A nanobody against a Flavobacterium recombinase domain-containing protein

Let's begin with a methionine. It sits between a glycine and a proline in a loop of our target, a recombinase domain-containing protein from Flavobacterium, and offers a flexible, greasy side chain in a stretch rich in lysines. The structures and outcomes we discuss all come from a prediction model, and real binding may differ.

Here is the target: MITARQRNKMKKVFKTGYSKDVQKLLAEKAIWNKKGMPFSNSYITHVFNGRNTNNDIEEAIIELYQKRLYEETKITLRRKEIFGKKQKTDRIRKN

And here is the starting nanobody: EVQLVESGGGVVQPGGSLRLSCAASGFNISDLNLYWYRQAAGIERELIASILTDGTTLYVKSVKGRFTISRDNSENTMYLQMNSLRAEDTGLYYCATAEELDDQDESASHWGQGTLVTVSS

A model of the two together, with the target as the first chain:
């Protein structure tokens, strides 16, 4: 079950519509409800909010969180490379 | 009478394309989730593509990028465009509809009879 602490941490990364991205991830993995259909956005939201427990959905939520952290890290590193190179170049020339 | 009728199946070579249609009569698909299932010999029927009422499309990994589900509410019809077909795509293709209810209360309201797709050289 997703704890309140974990939820608050993930909320800082998740944007509106995260449940649709979770639906897509579950679909790619062929993970369906008991009737062989996609989980609804509302049910995914209930699991995220701790109202329901579903291991497959919880793992998909965590995987989505990890993907978004990775993407943010790549953006941060690319910005440091672009803007840090200007600073590093100036430092090198001083010497 | 309430009915779903698939069409467009046939025999095609690997790398080929087919467009499946699923025509509804006796009810309106506009407010329903729409699904395509595939059943290969000896395997349980599997969901491969969905188009939800909010326009979200969902695909299993094996068909993503090759198949496109769409709906035309004015024609009361859904479609599955299948490109880059492979031998493993061979099977009986079914369309289905369901109302989306909260709390996993979704049920397939209607199923088609299926249309056969055979991909062979």
């Amino acid at each position: 079950m997703i704890t309140a602490r974990q939820r608050n941490k993930m909320k800082k990364v998740f944007k509106t519509g995260y449940s649709k991205d979770v639906q897509k991830l579950l679909a790619e993995k062929a993970i369906w409800n008991k009737k062989g259909m996609p989980f609804s956005n509302s049910y995914i939201t209930h699991v995220f909010n701790g109202r329901n427990t579903n291991n497959d959905i919880e793992e998909a939520i965590i995987e989505l969180y990890q993907k978004r952290l990775y993407e943010e890290t790549k953006i941060t590193l690319r910005r440091k490379e672009i803007f840090g190179k200007k600073q590093k170049t100036d430092r090198i020339r001083k010497n | 009478e309430v009915q779903l009728v698939e069409s467009g199946g046939g025999v095609v070579q690997p790398g080929g394309s087919l467009r499946l249609s699923c025509a509804a009569s006796g009810f309106n698909i506009s407010d329903l989730n729409l699904y395509w299932y595939r059943q290969a010999a000896g395997i349980e029927r599997e969901l491969i593509a969905s188009i939800l009422t909010d326009g979200t499309t969902l695909y299993v990994k094996s068909v993503k990028g090759r198949f496109t589900i769409s709906r035309d509410n004015s024609e009361n019809t859904m479609y599955l465009q299948m490109n880059s077909l492979r031998a493993e795509d061979t099977g009986l293709y079914y369309c289905a509809t369901a109302e989306e209810l909260d709390d996993q209360d979704e049920s397939a309201s209607h199923w088609g009879q299926g249309t056969l797709v055979t991909v062979s050289s």

We number each chain sequentially, without an antibody scheme, which makes our methionine M37. At the start, binder Y35 and L47 lie against target M37 and P38, while binder L58 reaches from P38 to the neighbouring helix. Binder L47 and V60 meet target W32, and binder D54 and K64 form salt bridges with target K20 and E28, respectively. Every change is in the binder, and each mutant is built on and compared with the best design so far, which we call the baseline.

Mutant 1. Y to E at position 59, in CDR2, ranks far worse than the start. The tyrosine only brushes target A27 and E28, yet with glutamate the model finds no reliable binding arrangement. Such light contacts don't explain the drop; perhaps the ring supports the nanobody's own structure.

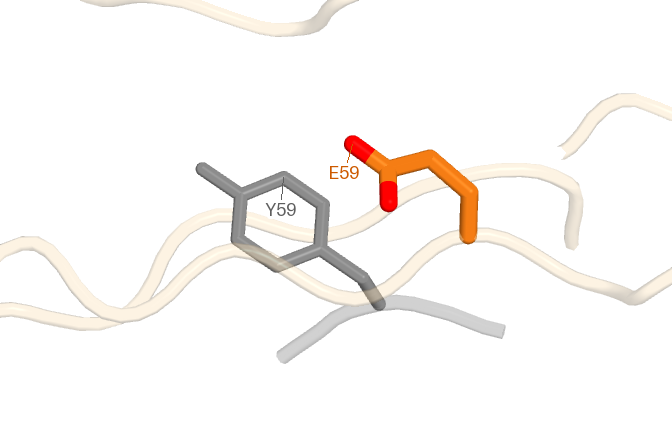
Y to E at position 59, with the old side chain gray and the new one orange; target residues, otherwise blue, are too distant to appear. Throughout, dashed lines are the polar contacts of just the one model drawn; the discussion ignores those that don't recur across predictions.

Mutant 2. S to Y at position 50, also in CDR2, is predicted to weaken binding greatly. The serine grazes target P38, and the mutant cannot be placed with confidence. A plausible reading is that there is too little room here for a ring.

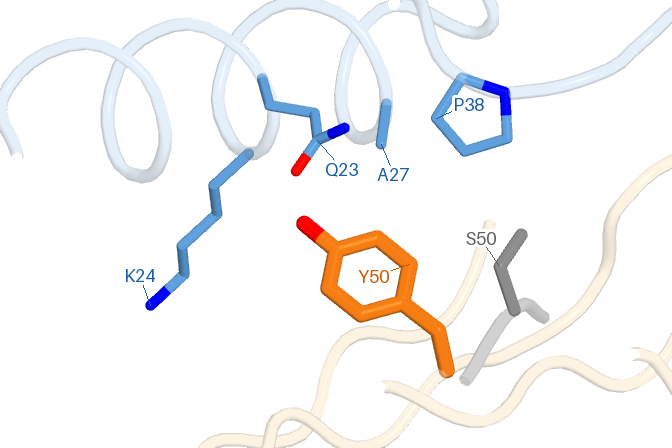
S to Y at position 50, with target Q23, K24, A27 and P38.

Mutant 3. In CDR3 we change L to N at position 101, E to Y at 106 and S to E at 107, and the result outperforms the baseline in silico. Binder Y106 rests against target M37, which the glutamate only skimmed. Binder E107 turns a faint contact with target K35 into a salt bridge. Binder N101 now brushes target S40, and binder D102 meets target S42. A ring beside methionine and an acid beside lysine both make chemical sense, though we cannot divide the credit. All three changes carry forward.

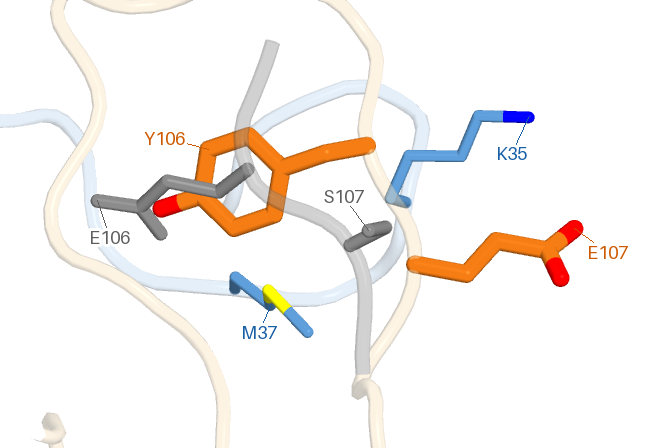
E to Y at position 106 and S to E at 107, with target K35 and M37 and the old binder overlaid on the new pose.

Mutant 4. S to D at position 50, E to T at 100 and Y to R at 106 together rank far worse. No trustworthy complex emerges. Aspartate would put a charge near target P38, and arginine would replace the ring on target M37 with a positive charge near K35. Either could be costly.

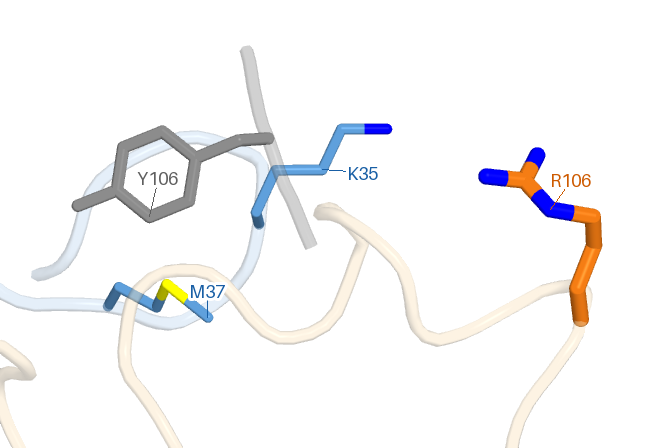
Y to R at position 106, overlaid on the baseline pose, with target K35 and M37.

Mutant 5. A to T at position 108, in CDR3, leaves the ranking about the same. Alanine's glancing contact with target M37 disappears, and binder E107 no longer lies closely against target K35. These shifts appear tolerable, but the baseline keeps its alanine.

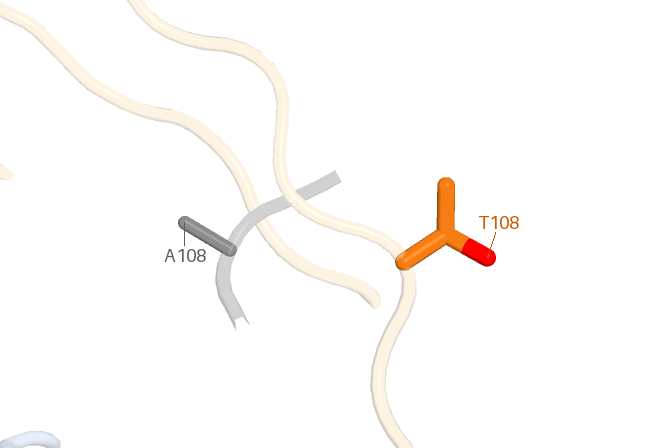
A to T at position 108, with the old binder overlaid on the new pose and no target residue in range.

Mutant 6. Combine L to N at position 58 with A to T at 108, and the nanobody is predicted to bind far more weakly. In the baseline, this CDR2 leucine nestles among target Q23, K24, A27 and P38; the mutant has no dependable placement. Since the threonine alone is neutral, suspicion falls on asparagine, a polar group facing a surface made largely of carbon.

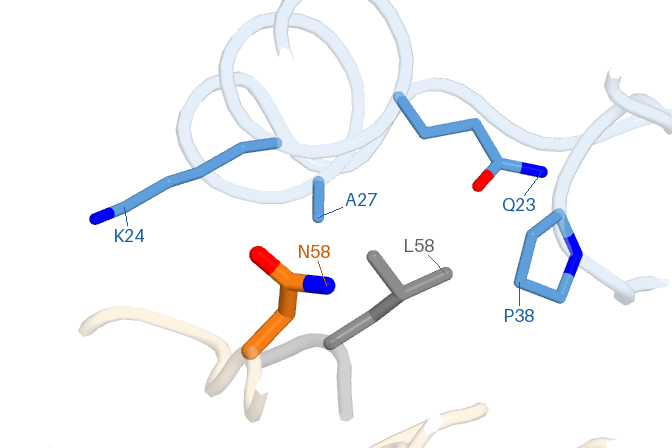
L to N at position 58, with target Q23, K24, A27 and P38.

Mutant 7. N to T at position 28, in CDR1, is predicted to strengthen binding. Neither residue keeps up any contact with the target, so the contacts offer no explanation. T28 joins the baseline.

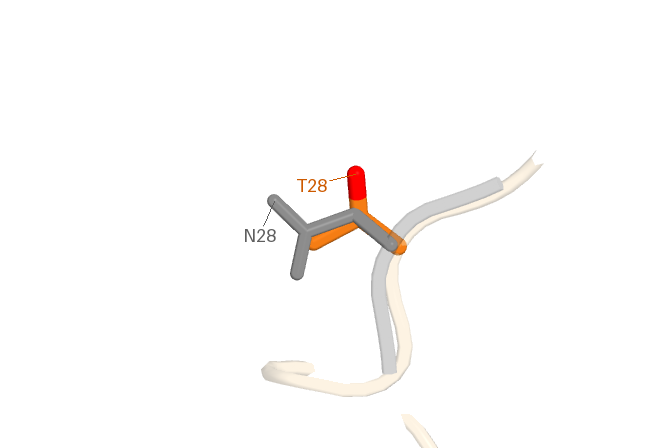
N to T at position 28, with no target residue near enough to show.

Mutant 8. With E to S at position 100, in CDR3, predicted binding is essentially unchanged. Neither side chain engages the target consistently, suggesting that glutamate's charge and length matter little here. The baseline stays as it is.

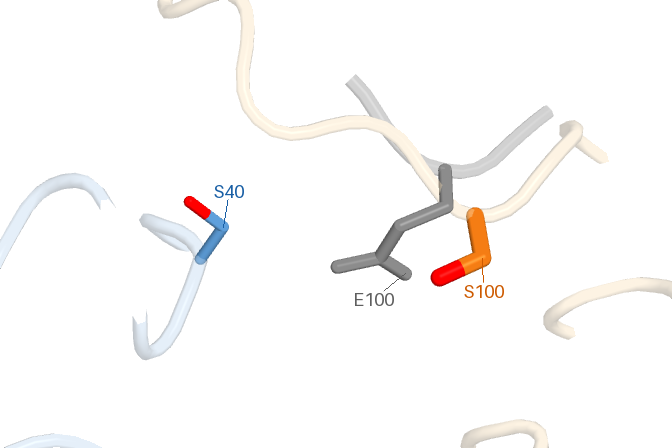
E to S at position 100, with target S40.

Mutant 9. Next come Y to N at position 35, L to E at 52 and E to Y at 107, one in each CDR, and they underperform badly in silico. The model cannot settle on a complex. We have removed a ring from target M37 and P38, put a charge where leucine grazed target Q23, and taken the acid away from target K35. Any of these might contribute.

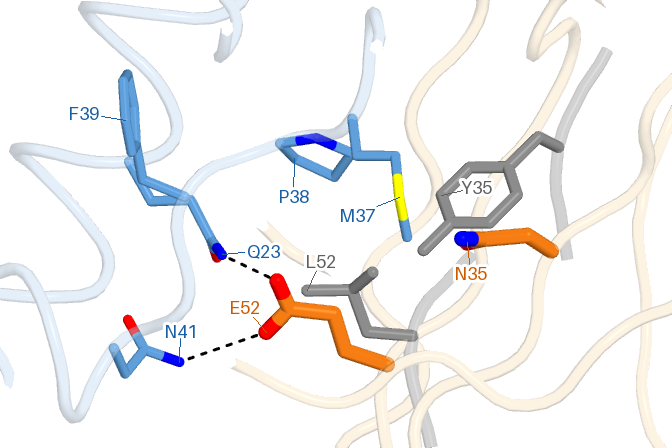
L to E at position 52 and Y to N at 35, with target Q23, M37, P38, F39 and N41.

Mutant 10. E to Y at position 100, D to N at 102 and Q to I at 104, all in CDR3, rank worse. In the current baseline, binder D102 hydrogen-bonds to target S40 and S42, while binder Q104 lies against target F39 and Y43 and hydrogen-bonds to the latter. In the mutant, Y100 and N102 make no lasting contact, and I104 merely skims target K35. Binder Y106 also loses its hydrogen bond to the backbone of target P38. Losing this polar network probably accounts for the decline.

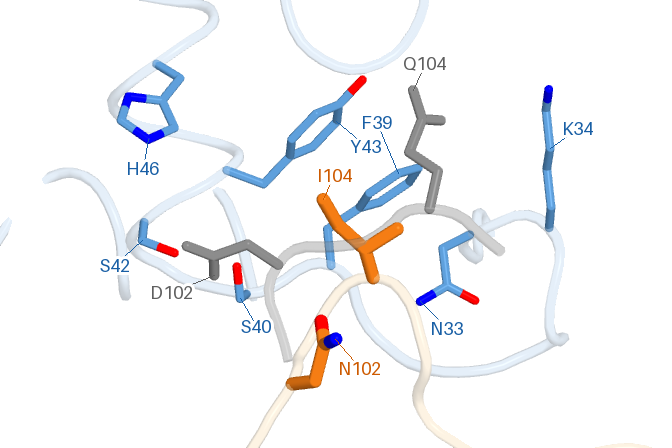
Q to I at position 104 and D to N at 102, with target residues including F39, S40, S42 and Y43.

Mutant 11. Q to F at position 104 with A to L at 108 is predicted to bind more weakly. The phenylalanine sits against target S42 and H46 instead of F39 and Y43, and binder L108 and L47 gain contact with target M37. But hydrogen bonds to target Y43, S42 and the P38 backbone go. Apparently the added hydrophobic contact doesn't repay them.

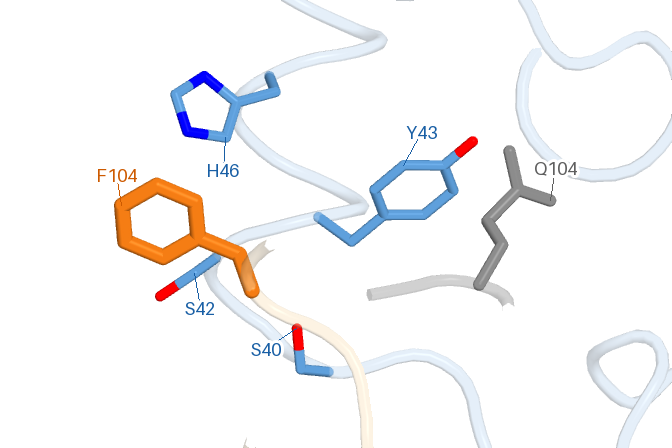
Q to F at position 104, with target S40, S42, Y43 and H46 and the old binder overlaid on the new pose.

Mutant 12. A single change, E to W at position 107, ranks far worse. Tryptophan still leans on target K35, but it cannot offer the lysine an opposite charge. Binder Q104 also slips off target F39. We can infer that the acid matters, that the bulk disturbs CDR3, or both.

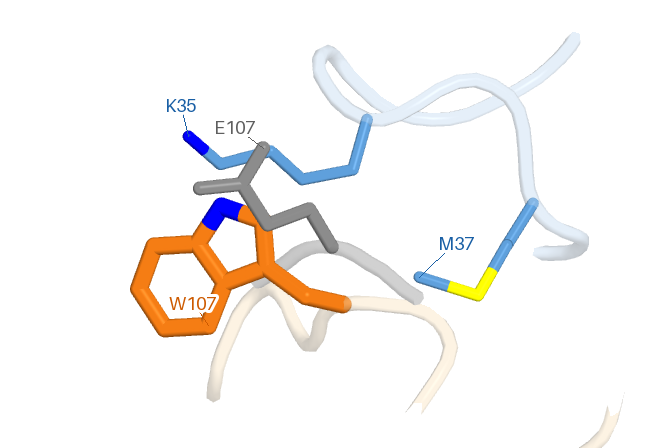
E to W at position 107, with target K35 and M37.

Mutant 13. With E to D at position 100 and N to S at 101, the nanobody is predicted to bind more tightly. Where asparagine only brushed target S40, binder S101 hydrogen-bonds to it through its own backbone; binder D100 makes no regular contact. Binder D105 gains a hydrogen bond to the backbone of target K34, and binder L47 meets target M37, although the bond to target S42 and the contact with F39 are lost. The shorter side chains may let CDR3 settle differently. Both changes enter the baseline.

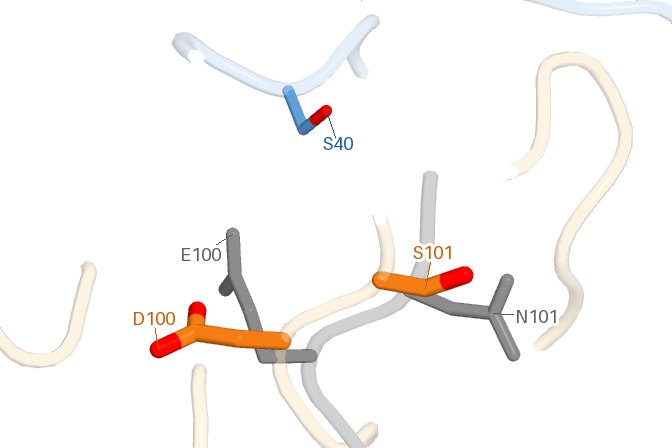
N to S at position 101 and E to D at 100, with target S40.

Mutant 14. L to Y at position 32, Q to D at 104 and A to P at 108 underperform by a wide margin in silico. Binder position 32 stays clear of the target, D104 keeps hydrogen bonds to target N33 and Y43, and P108 still meets target M37. Elsewhere some contacts form, while binder D54 and D105 lose their bonds to target N41 and K34, respectively. This mixed picture doesn't explain so large a fall; strain within the binder's loops is one possibility.

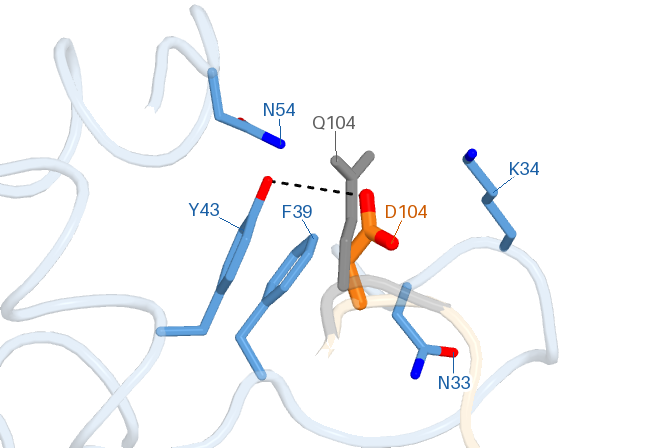
Q to D at position 104, with target N33, K34, F39, Y43 and N54.

Mutant 15. Y to G at position 35 plus A to R at 108 is predicted to weaken binding sharply. Both original residues rest on target M37, the tyrosine on P38 too, and neither replacement holds a contact. Binder A98 closes in on M37, but hydrogen bonds to target N33, N41 and Y43 are lost. Uncovering the methionine and proline is a likely cause, though we can't separate the two changes.

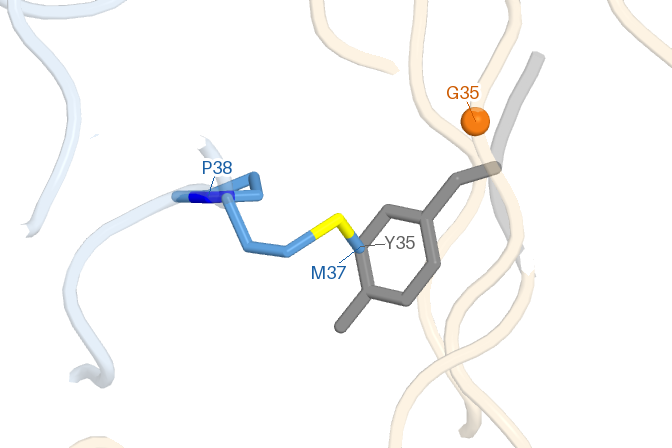
Y to G at position 35, with target M37 and P38.

Mutant 16. Now take A to L at position 98, D to G at 102 and Y to F at 106: this CDR3 mutant ranks far worse. Binder L98 presses closer to target M37 than alanine did. However, binder F106 loses the tyrosine's whole hold on target N33, M37 and P38, and binder G102 gives up light contacts around target S42. Binder S101 and Q104 lose backbone hydrogen bonds too. The missing hydroxyl, a floppier glycine or crowding by leucine could each unseat the loop.

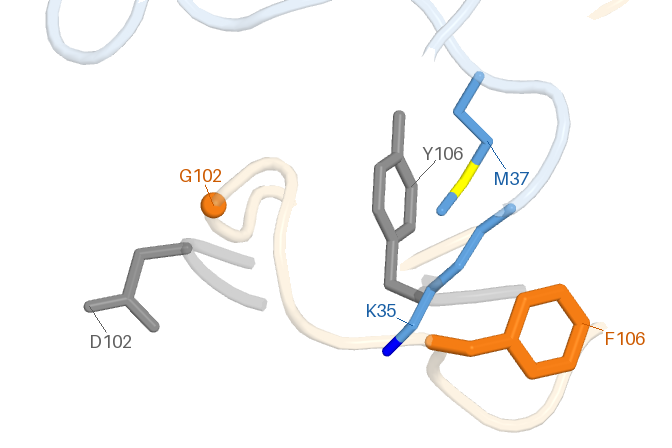
Y to F at position 106 and D to G at 102, with target K35 and M37 and the old binder overlaid on the new pose.

Mutant 17. T to Y at position 56, D to E at 105 and E to V at 107 give a nanobody predicted to bind much more weakly. Its placement is too uncertain to read. In the baseline, binder T56 skims target K20, Q23 and K24, binder D105 holds target K34, and binder E107 lies along target K35. Added bulk, a longer acid and a lost charge are all possible causes.

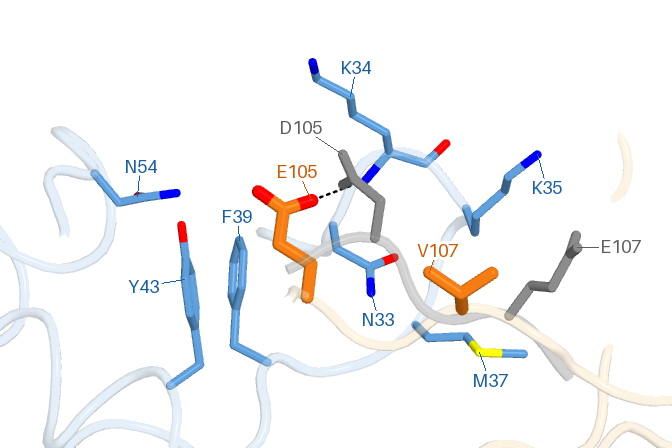
D to E at position 105 and E to V at 107, with target residues including N33, K34, K35 and M37.

Mutant 18. L to Q at position 52 with A to L at 98 strongly underperforms in silico. The original residues make only marginal contact, with target Q23 and M37 respectively, and the mutant yields no convincing complex. The contacts leave this unexplained, though both mutants carrying L98 fare poorly, which may hint at limited space.

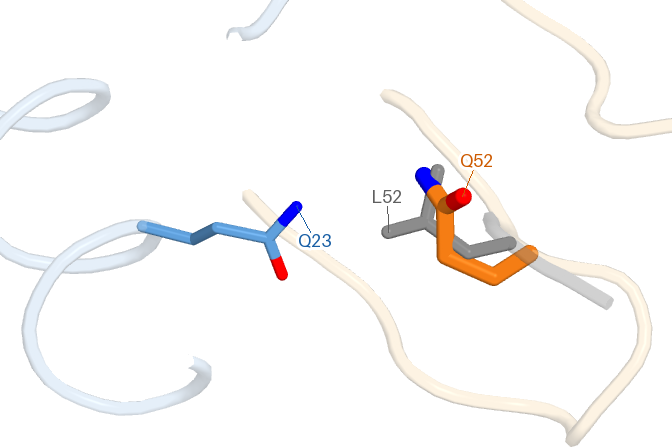
L to Q at position 52, overlaid on the baseline pose, with target Q23.

Mutant 19. L to W at position 58 ranks worse. Tryptophan keeps target K24 and A27 and reaches W32, but gives up Q23 and P38. Despite gains at target K20 and F39, binder L47 leaves target M37, binder V60 leaves target A30, and binder D54 loses its bond to target N41. The large ring seems to shift the fit of its neighbours.

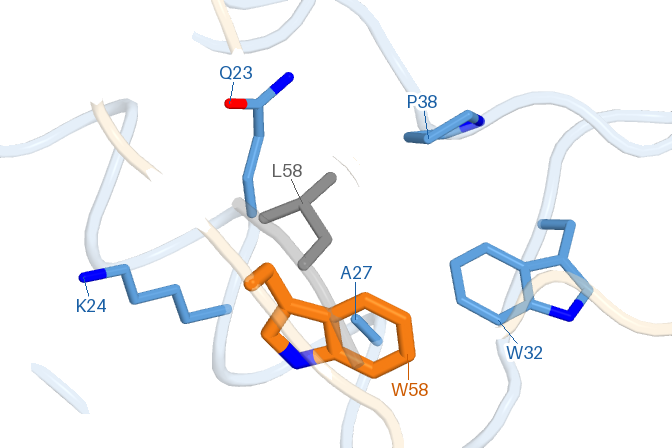
L to W at position 58, with target Q23, K24, A27, W32 and P38.

That leaves mutant 13 as the best of the series. It ranks far better than the start, and its interface is predicted with confidence. It carries N to T at position 28, E to D at 100, L to S at 101, E to Y at 106 and S to E at 107.

Here is its sequence: EVQLVESGGGVVQPGGSLRLSCAASGFTISDLNLYWYRQAAGIERELIASILTDGTTLYVKSVKGRFTISRDNSENTMYLQMNSLRAEDTGLYYCATAEDSDDQDYEASHWGQGTLVTVSS

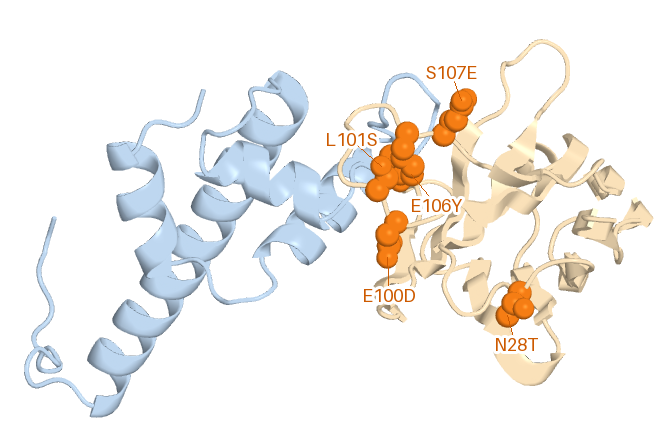
The whole final complex, with the target pale blue, the binder pale orange and side chains that differ from the start as orange spheres.

So what does this target want? The predictions favor a hydrophobic cover over target M37 and P38, supplied by binder Y35, L47, Y106 and a small residue at 108. Beside it, they favor a medium-sized aliphatic side chain at binder position 58, where leucine outranks polar asparagine and bulky tryptophan. Binder V60 extends this surface to target A30 and W32, while binder D54 and K64 pair with target K20 and E28, although no mutant tests those three residues.

In CDR3, the predictions favor an acid at 107 beside target K35, along with a well-placed set of hydrogen bonds: binder S101 to target S40, Q104 to target N33 and Y43, D105 to the backbone of target K34, and Y106 to the backbone of target P38. Threonine at binder position 28 is favored for reasons we cannot see.

They disfavor large rings at binder positions 50, 58 and 107, and glutamate at 59. Less certainly, because these changes come in combinations, they disfavor replacing the tyrosine at 35 or 106, substituting L52, enlarging A98 or making 104 hydrophobic. And they counsel care even with residues that hardly reach the target, since changing one can undo the whole modelled interface.